# Design review of an antibody Fv against SigM

The starting design was an antibody Fv modelled against a largely helical surface of the RNA polymerase sigma factor SigM from Pseudonocardia. All structures and outcomes here reflect a prediction of the interface, and none was measured in a laboratory.

Target sequence: MTTVDRPPRPAAPDLDEVFRRYADRLWSVALRMLGDPGEAEDAVQEAFLAALRSPGFRGDAAAGTWLHRILVNGCVDRIRAAGRRRGHTRSTTPAVASDPAGRLVTRLAVDEALARLPADQRAAVVLVDGLGYSVAETAAIVGVPPGTIKSRCARGRRRLAGFLGHLREDDR

Starting design: VH: QVQLVQSGAEVKKPGASVKVSCKASGYTFTDYALHWVRQAPGQGLEWMGRINPLSDETKYAPRLQDRVTMTRDTSTSTVYMELSSLRSEDTAVYYCAREYFFSFDYWGQGTTVTVSS VL: DVVMTQSPLSLPVTLGQPASISCKSSQSDGIYNRNNQVNWFQQRPGQSPRRLIYEVSKRASGVPDRFSGSGSGTDFTLKISRVEAEDVGVYYCMQMDFYQATFGQGTRLEIK

Computed backbone of the complex, before any changes:
């Protein structure tokens, strides 16, 4: 494994290696929210650059909250922009890969179910249920009261359960 | 005001189990994760694990994961840490601590567990 | 696996003089260390730890301004500008990722 002997200044491949440990969470958030590894990588890179260049980087919010807020806002913006484009054309449902073991298809089915959630419910479910952020942390990241996070999670979980329940019934 | 109040001291024999409680008050219990940290006599702090009281999700230190179980009761706003197959080196003060953004902002008073034959 | 190494482990200080405690992380976040999660805790004799510093340099509520934190990369420092009798105790640095907290070994501060 490459040690954390970093280059003197980041370049695109070296930047990823330098930040790999800290950025794993941010990338996981972006991947779960956007559903595309290329978009997730772009979103994380844009968030890191925005954070480093921001005049308020060491300002009022905790640095972890700051980075997550930038990333989540970027992801929400990307989701909403994509939704505006699809509002003018018929969308097609991506094909679900079948898996005889059932567990890998379950992961893929969860990713597809997440993609069907509205951006606000998706962010809440990804942060709280997917990555283990507390309700208080998620509320600070998203910029809403804790009760709002709880209700978004509850609604998002119900939609996921309904979608995943239909997939299990189809398999039988 | 935030408080974490732990159960009282325990004396146990090797091979037994101990269950320590941490009752939270002054905030919404399910909004914050809780951790357990222990300190052997004359030694430093050792992280044991984390529980998210909303989801019941847990994470344990790899050295302890076969012997530690963390649970919670949302109706009493209480987290529990159970350590099984006790050894003399498990003699320590056990603390609960509340997480907020990669820090521990509040600590319990500590619970002394003594393991002796 | 992150290791946090403190020095010195024992720090006798004359009352009223400055004190400085070093903490080194085995891993560096490079640019990310400007956002790092290094914390400092004080444990007075017979008491639970209390938070002094979070996010490298931010004082927790109620902590006197004689305490300051600084650092970047892998090197972090806690300073006490003028040590008082109540500062006797053990000081721990800590870094947390999303799953685990890692403490330094502790520095025992004593008045000589």
């Amino acid at each position: 494994m490459t040690t954390v002997d970093r280059p003197p200044r980041p370049a695109a491949p070296d930047l990823d290696e330098v930040f790999r440990r800290y950025a794993d969470r941010l990338w996981s958030v972006a991947l779960r929210m956007l559903g595309d590894p290329g978009e997730a990588e772009d979103a994380v890179q844009e968030a890191f650059l925005a954070a480093l260049r921001s005049p308020g980087f060491r300002g009022d919010a905790a640095a972890g909250t700051w980075l997550h807020r930038i990333l989540v806002n970027g992801c929400v913006d990307r989701i909403r922009a994509a939704g505006r484009r699809r509002g003018h054309t018929r969308s097609t449902t991506p094909a679900v890969a079948s898996d005889p073991a059932g567990r890998l298809v379950t992961r893929l089915a969860v990713d597809e179910a997440l993609a069907r959630l509205p951006a606000d419910q998706r962010a809440a479910v990804v942060l709280v249920d997917g990555l283990g952020y507390s309700v208080a942390e998620t509320a600070a990241i998203v910029g809403v009261p804790p009760g709002t996070i709880k209700s978004r999670c509850a609604r998002g979980r119900r939609r996921l359960a309904g979608f995943l329940g239909h997939l299990r019934e189809d398999d039988r | 005001q935030v408080q974490l109040v732990q159960s009282g001291a325990e004396v146990k024999k090797p091979g037994a189990s101990v269950k320590v409680s941490c009752k939270a008050s002054g905030y919404t219990f399910t909004d914050y994760a809780l951790h357990w940290v222990r300190q052997a006599p004359g030694q430093g702090l050792e992280w044991m694990g984390r529980i998210n009281p909303l989801s019941d999700e847990t994470k344990y230190a790899p050295r302890l994961q076969d012997r530690v179980t963390m649970t919670r009761d949302t109706s009493t706003s209480t987290v529990y840490m159970e350590l099984s197959s006790l050894r003399s080196e498990d003699t320590a003060v056990y603390y609960c601590a509340r997480e907020y953004f990669f820090s521990f902002d509040y600590w319990g008073q500590g619970t002394t567990v003594t393991v002796s034959s | 696996d992150v290791v946090m190494t403190q020095s010195p482990l024992s720090l006798p200080v004359t009352l009223g003089q400055p004190a400085s405690i070093s903490c080194k992380s085995s891993q560096s976040d490079g640019i990310y260390n400007r956002n790092n999660q290094v914390n400092w805790f004080q444990q007075r004799p017979g008491q639970s730890p209390r938070r002094l510093i979070y996010e490298v340099s931010k004082r927790a509520s109620g902590v006197p301004d004689r305490f300051s934190g600084s650092g970047s990369g892998t090197d972090f420092t806690l300073k006490i500008s003028r040590v008082e009798a109540e500062d006797v105790g053990v000081y721990y640095c800590m870094q947390m990722d999303f799953y685990q907290a890692t403490f330094g070994q502790g520095t025992r501060l004593e008045i000589k």

Numbering is sequential along each chain. Binder residues are marked VH or VL, and unmarked residues belong to the target.

VH Thr30 and VH Asp31 engaged Lys150, and the VH Asp31 backbone hydrogen-bonded to Ser134, Val135 and Ala136. In CDR-H3, VH Tyr100 and VH Phe101 covered the helix bearing Ala136 and Ile141, while VH Glu99 sat near the similarly charged Glu137. The VL loops reached Phe19, Tyr22, Arg25, Ala62 and Tyr133. Each variant was compared with the template, meaning the best design up to that point.

1. VL Y32W/N35L/D97Y altered CDR-L1 and CDR-L3. VL Tyr32 had rested on Phe19, VL Asn35 had grazed Tyr22, and VL Asp97 had lacked a consistent partner. Computed binding went down sharply, and the starting design remained the template. The variant could not be placed reliably, so the loss could not be traced to any one substitution.

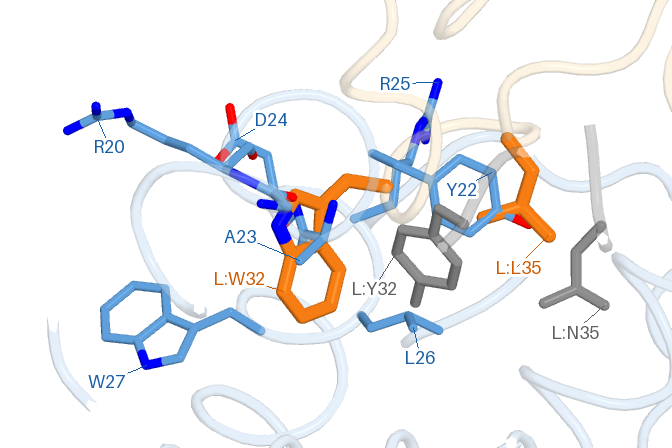
VL Y32W/N35L is laid onto the earlier pose, with old side chains gray, new ones orange and target residues, including Phe19 and Tyr22, blue. Here and below, any dashes link polar atoms that lie close in one sampled model; the discussion ignores those that don't recur across predictions.

2. VH S55N replaced a CDR-H2 serine that had made no lasting contact with SigM. Predicted affinity was higher, and this variant became the template. VH Asn55 hydrogen-bonded to Asp129, and the Fv adopted a different pose. The longer amide probably reached a carboxylate that serine could not, though the repositioning may also have contributed.

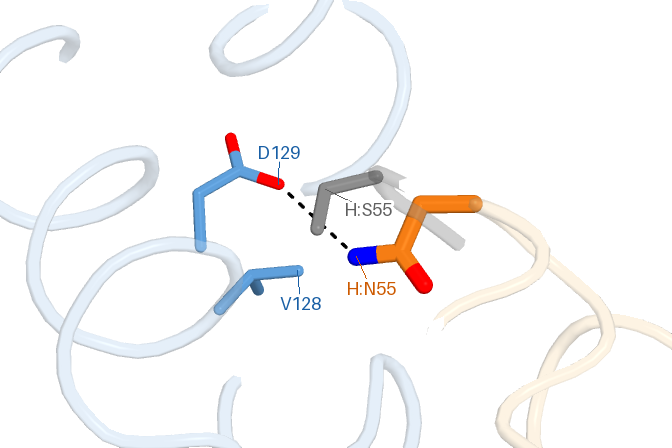
VH S55N is shown beside target Val128 and Asp129.

3. VL R34E reversed the charge of a CDR-L1 residue that had brushed Thr65 and Trp66. Computed binding was essentially unchanged, and the template was kept. The glutamate lay against Gly56, which suggested that neither charge mattered much there in this template.

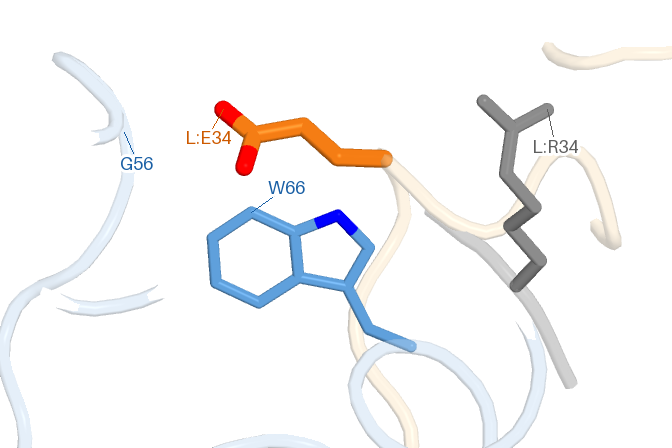
VL R34E appears with target Gly56 and Trp66, the old binder laid onto the new pose.

4. VH E99S/F101R was combined with VL D29E. VH Glu99 had been near Glu137, VH Phe101 had covered Glu137, Ala140 and Ile141, and VL Asp29 in CDR-L1 had just reached Ala61. The variant came out far behind in the prediction and was dropped. No dependable pose emerged. Arginine may have suited the nonpolar Ala140 and Ile141 poorly, but its effect was not isolated.

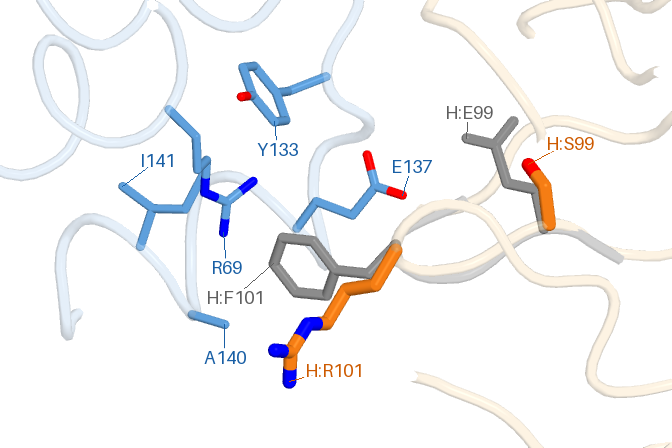
VH E99S/F101R is laid onto the earlier pose near target Glu137, Ala140 and Ile141.

5. VH Y32N/A33F/Y100F spanned CDR-H1 and CDR-H3. VH Tyr32 had contacted Ala136, VH Ala33 had skimmed Ser134, and VH Tyr100 had lain over Ala136 and Glu137. Predicted affinity was much lower, so the template stood. The variant's placement was uncertain. Crowding near Ser134 and lost packing on Ala136 were both plausible causes.

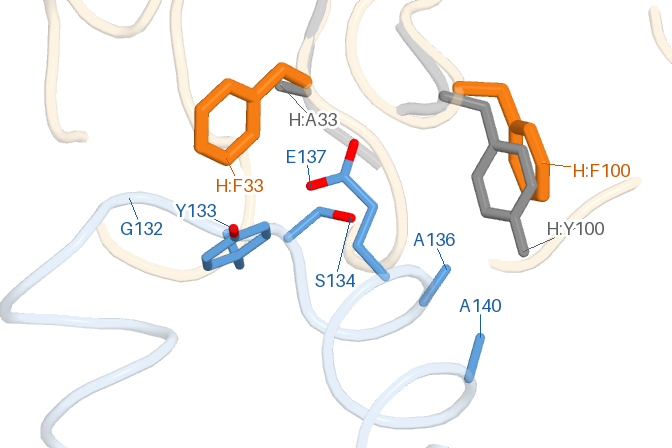
VH A33F/Y100F is laid onto the earlier pose near target Ser134, Ala136 and Glu137.

6. VH E99Y came with VL Q27H/N36L in CDR-L1. Of the original residues, only VH Glu99, beside Glu137, had stayed close to the target. The set was expected to reduce affinity and was not retained. In a shifted pose, VH Tyr99 hydrogen-bonded to Glu137, VL Leu36 met Val18 and Tyr22, and VL Gln37 gained a hydrogen bond to Tyr22. These apparently favorable contacts did not explain the result.

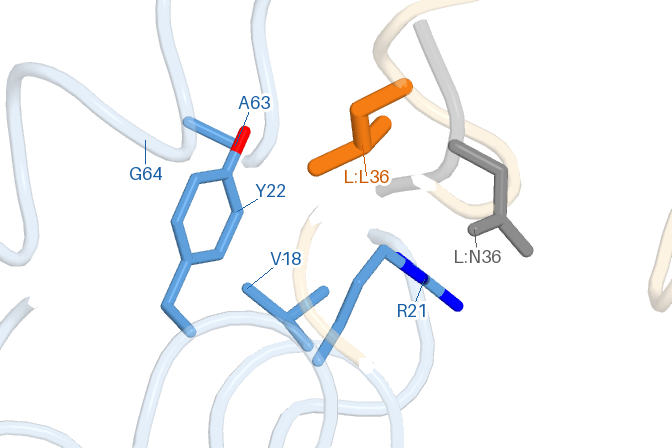
VL N36L appears with target Val18 and Tyr22, the old binder laid onto the new pose.

7. VH N55V put a branched, nonpolar side chain where asparagine had hydrogen-bonded to Asp129. Computed binding went down, and asparagine stayed. The pose moved, leaving valine in only glancing contact with Val128, Asp129 and Arg157. New VL packing on Arg21 and Arg25 apparently did not make up for the lost hydrogen bond.

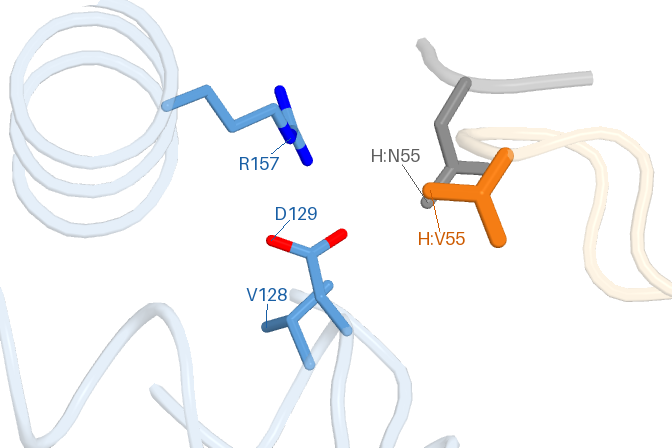
VH N55V is shown with target Val128, Asp129 and Arg157.

8. VH L54Y exchanged a CDR-H2 leucine that had leaned on Val135 and Lys150. The variant came out ahead in the prediction and became the template. Tyrosine kept both contacts, extended to Val128, Cys153 and Arg157, and hydrogen-bonded to the Lys150 backbone. Its ring probably filled this helical surface more completely while its hydroxyl supplied a polar anchor.

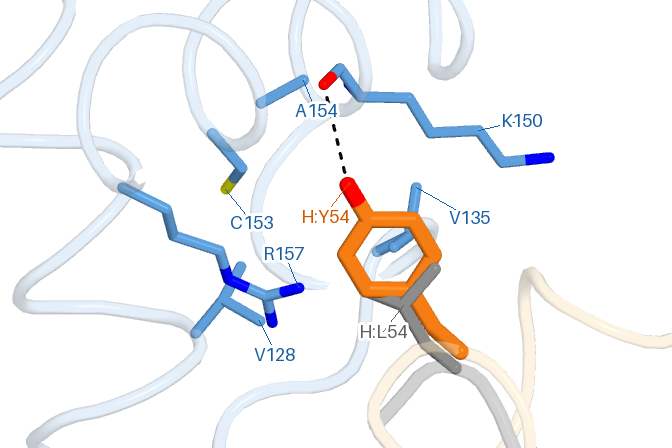
VH L54Y is shown among target Val128, Val135, Lys150, Cys153 and Arg157.

9. VH F101R was paired with VL I31D/N35W. VH Phe101 had contacted Tyr133, Glu137, Ala140 and Ile141. In CDR-L1, VL Ile31 had rested on Tyr22 and Leu26, and VL Asn35 had grazed Thr65. Predicted affinity was far lower, and the template was unchanged. No reliable pose was obtained. Placing charges at two hydrophobic contacts was a likely cause, although VH F101R was again not tested alone.

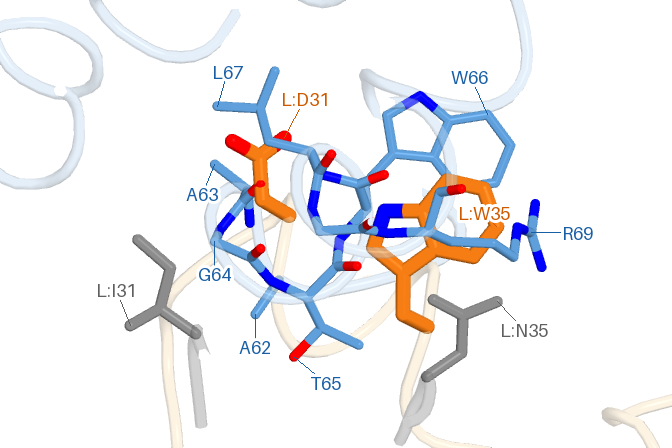
VL I31D/N35W is laid onto the earlier pose near target Thr65, Trp66 and His68.

10. VL N33G removed a CDR-L1 side chain that had lightly touched His68. The variant came out about level in the prediction and was not adopted. Glycine made the same marginal contact, suggesting that the amide had contributed little.

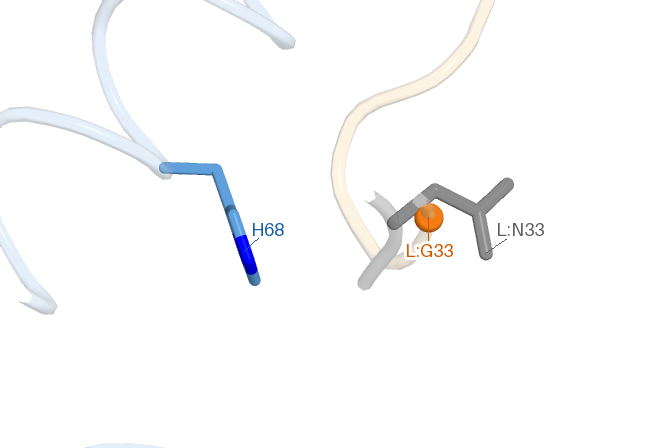
VL N33G is shown beside target His68.

11. VH E57I in CDR-H2 accompanied VL N33G/Q37D in CDR-L1. VH Glu57 had skimmed Val128, Asp129 and Gly132, VL Asn33 had brushed His68, and VL Gln37 had no stable partner in this template. Computed binding went up, and all three substitutions were carried forward. In a shifted pose, VL Asp37 formed a salt bridge with Arg25 and lay against Arg21, while VH Tyr54 gained a hydrogen bond to Arg157. The other two new residues remained peripheral. Adding an acid near the arginines and removing one near Asp129 could each have helped, but neither change was isolated.

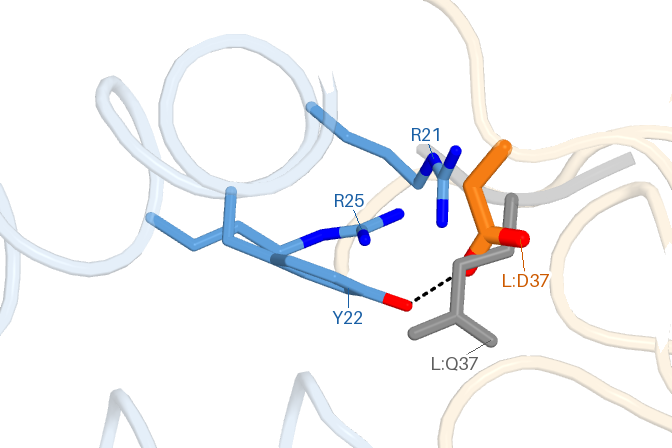
VL Q37D appears with target Arg21, Tyr22 and Arg25, the old binder laid onto the new pose.

12. VL I31P replaced an isoleucine that by then rested on Trp27 and made a backbone hydrogen bond to Asp24. Predicted affinity was about the same, so isoleucine was kept. Proline, which lacks a backbone NH, lost that bond but still met Trp27. The packing may have mattered more, or a stiffer loop may have offset the loss.

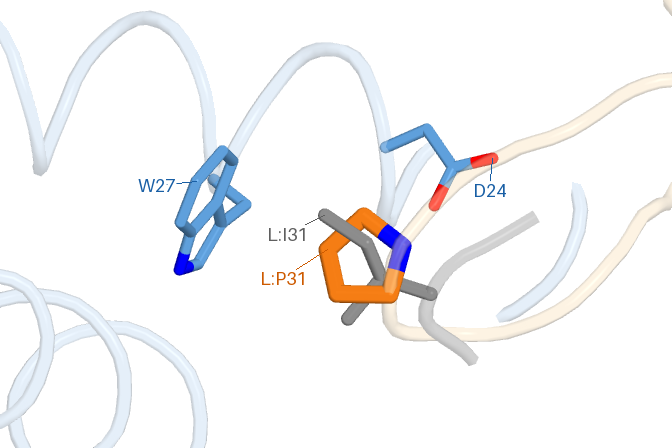
VL I31P is shown with target Asp24 and Trp27.

13. VH N55K placed a long, positive side chain at the position that had hydrogen-bonded to Asp129. The substitution was expected to reduce affinity, and the template stood. Instead of pairing with Asp129, lysine lay against Arg157. The missing bond and repulsion between the positive charges probably both counted.

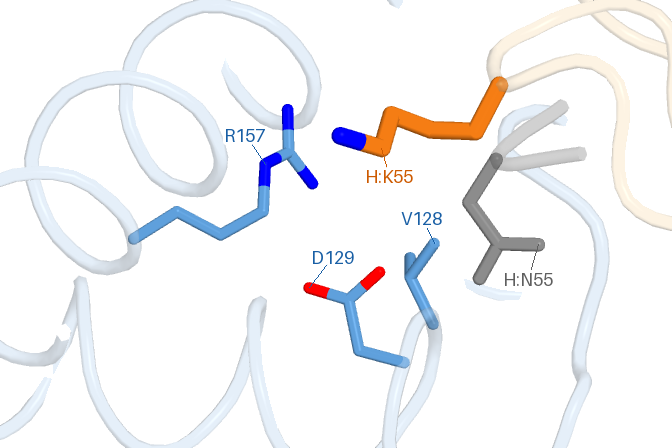
VH N55K is shown with target Val128, Asp129 and Arg157.

14. VH F101L substituted an aliphatic side chain for the ring that had spanned Thr65, Glu137, Ala140 and Ile141. Computed binding went down, and phenylalanine was retained. Leucine kept only the packing and backbone hydrogen bond with Glu137, and the salt bridge from VL Asp37 to Arg25 also disappeared. Hydrophobicity without the ring's reach seemed insufficient.

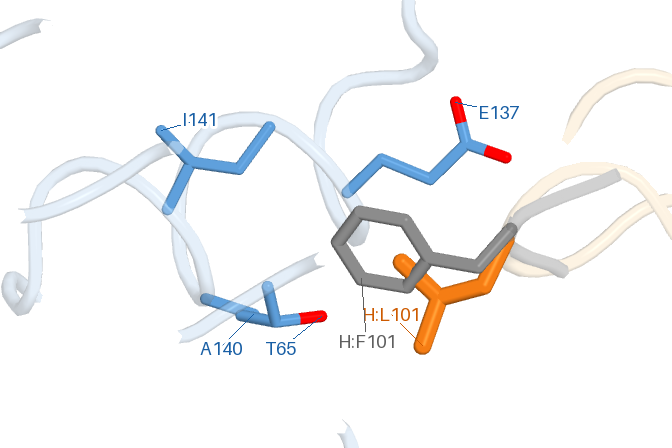
VH F101L is shown with target Thr65, Glu137, Ala140 and Ile141.

The best design overall was variant 11, carrying VH L54Y/S55N/E57I and VL N33G/Q37D. Its predicted affinity was far higher than that of the starting design, and its interface was modelled with confidence.

Final design: VH: QVQLVQSGAEVKKPGASVKVSCKASGYTFTDYALHWVRQAPGQGLEWMGRINPYNDITKYAPRLQDRVTMTRDTSTSTVYMELSSLRSEDTAVYYCAREYFFSFDYWGQGTTVTVSS VL: DVVMTQSPLSLPVTLGQPASISCKSSQSDGIYGRNNDVNWFQQRPGQSPRRLIYEVSKRASGVPDRFSGSGSGTDFTLKISRVEAEDVGVYYCMQMDFYQATFGQGTRLEIK

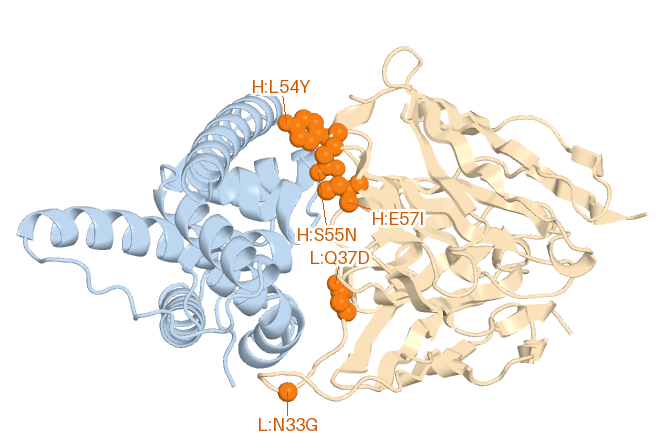
The whole final complex is shown with the target pale blue, the binder pale orange and side chains that differ from the start as orange spheres.

The predictions favored a tyrosine at VH 54, reaching across Val128, Lys150 and Arg157, with a neutral hydrogen-bonding asparagine at VH 55 for Asp129. They also favored a phenylalanine ring at VH 101 over Ala140 and Ile141. VH Thr30 and VH Asp31 held Lys150 in both the starting and final designs, though neither was varied. On the VL side, the final pose placed an acid at VL 37 against Arg25 and a nonpolar residue at VL 31 against Trp27, but the evidence was less direct because VL contacts moved between poses.

The predictions argued against valine or lysine at VH 55 and leucine at VH 101. More tentatively, since these changes came only in combinations, they disfavored charges at hydrophobic contacts and reshaping the VH residues around Ser134 and Ala136.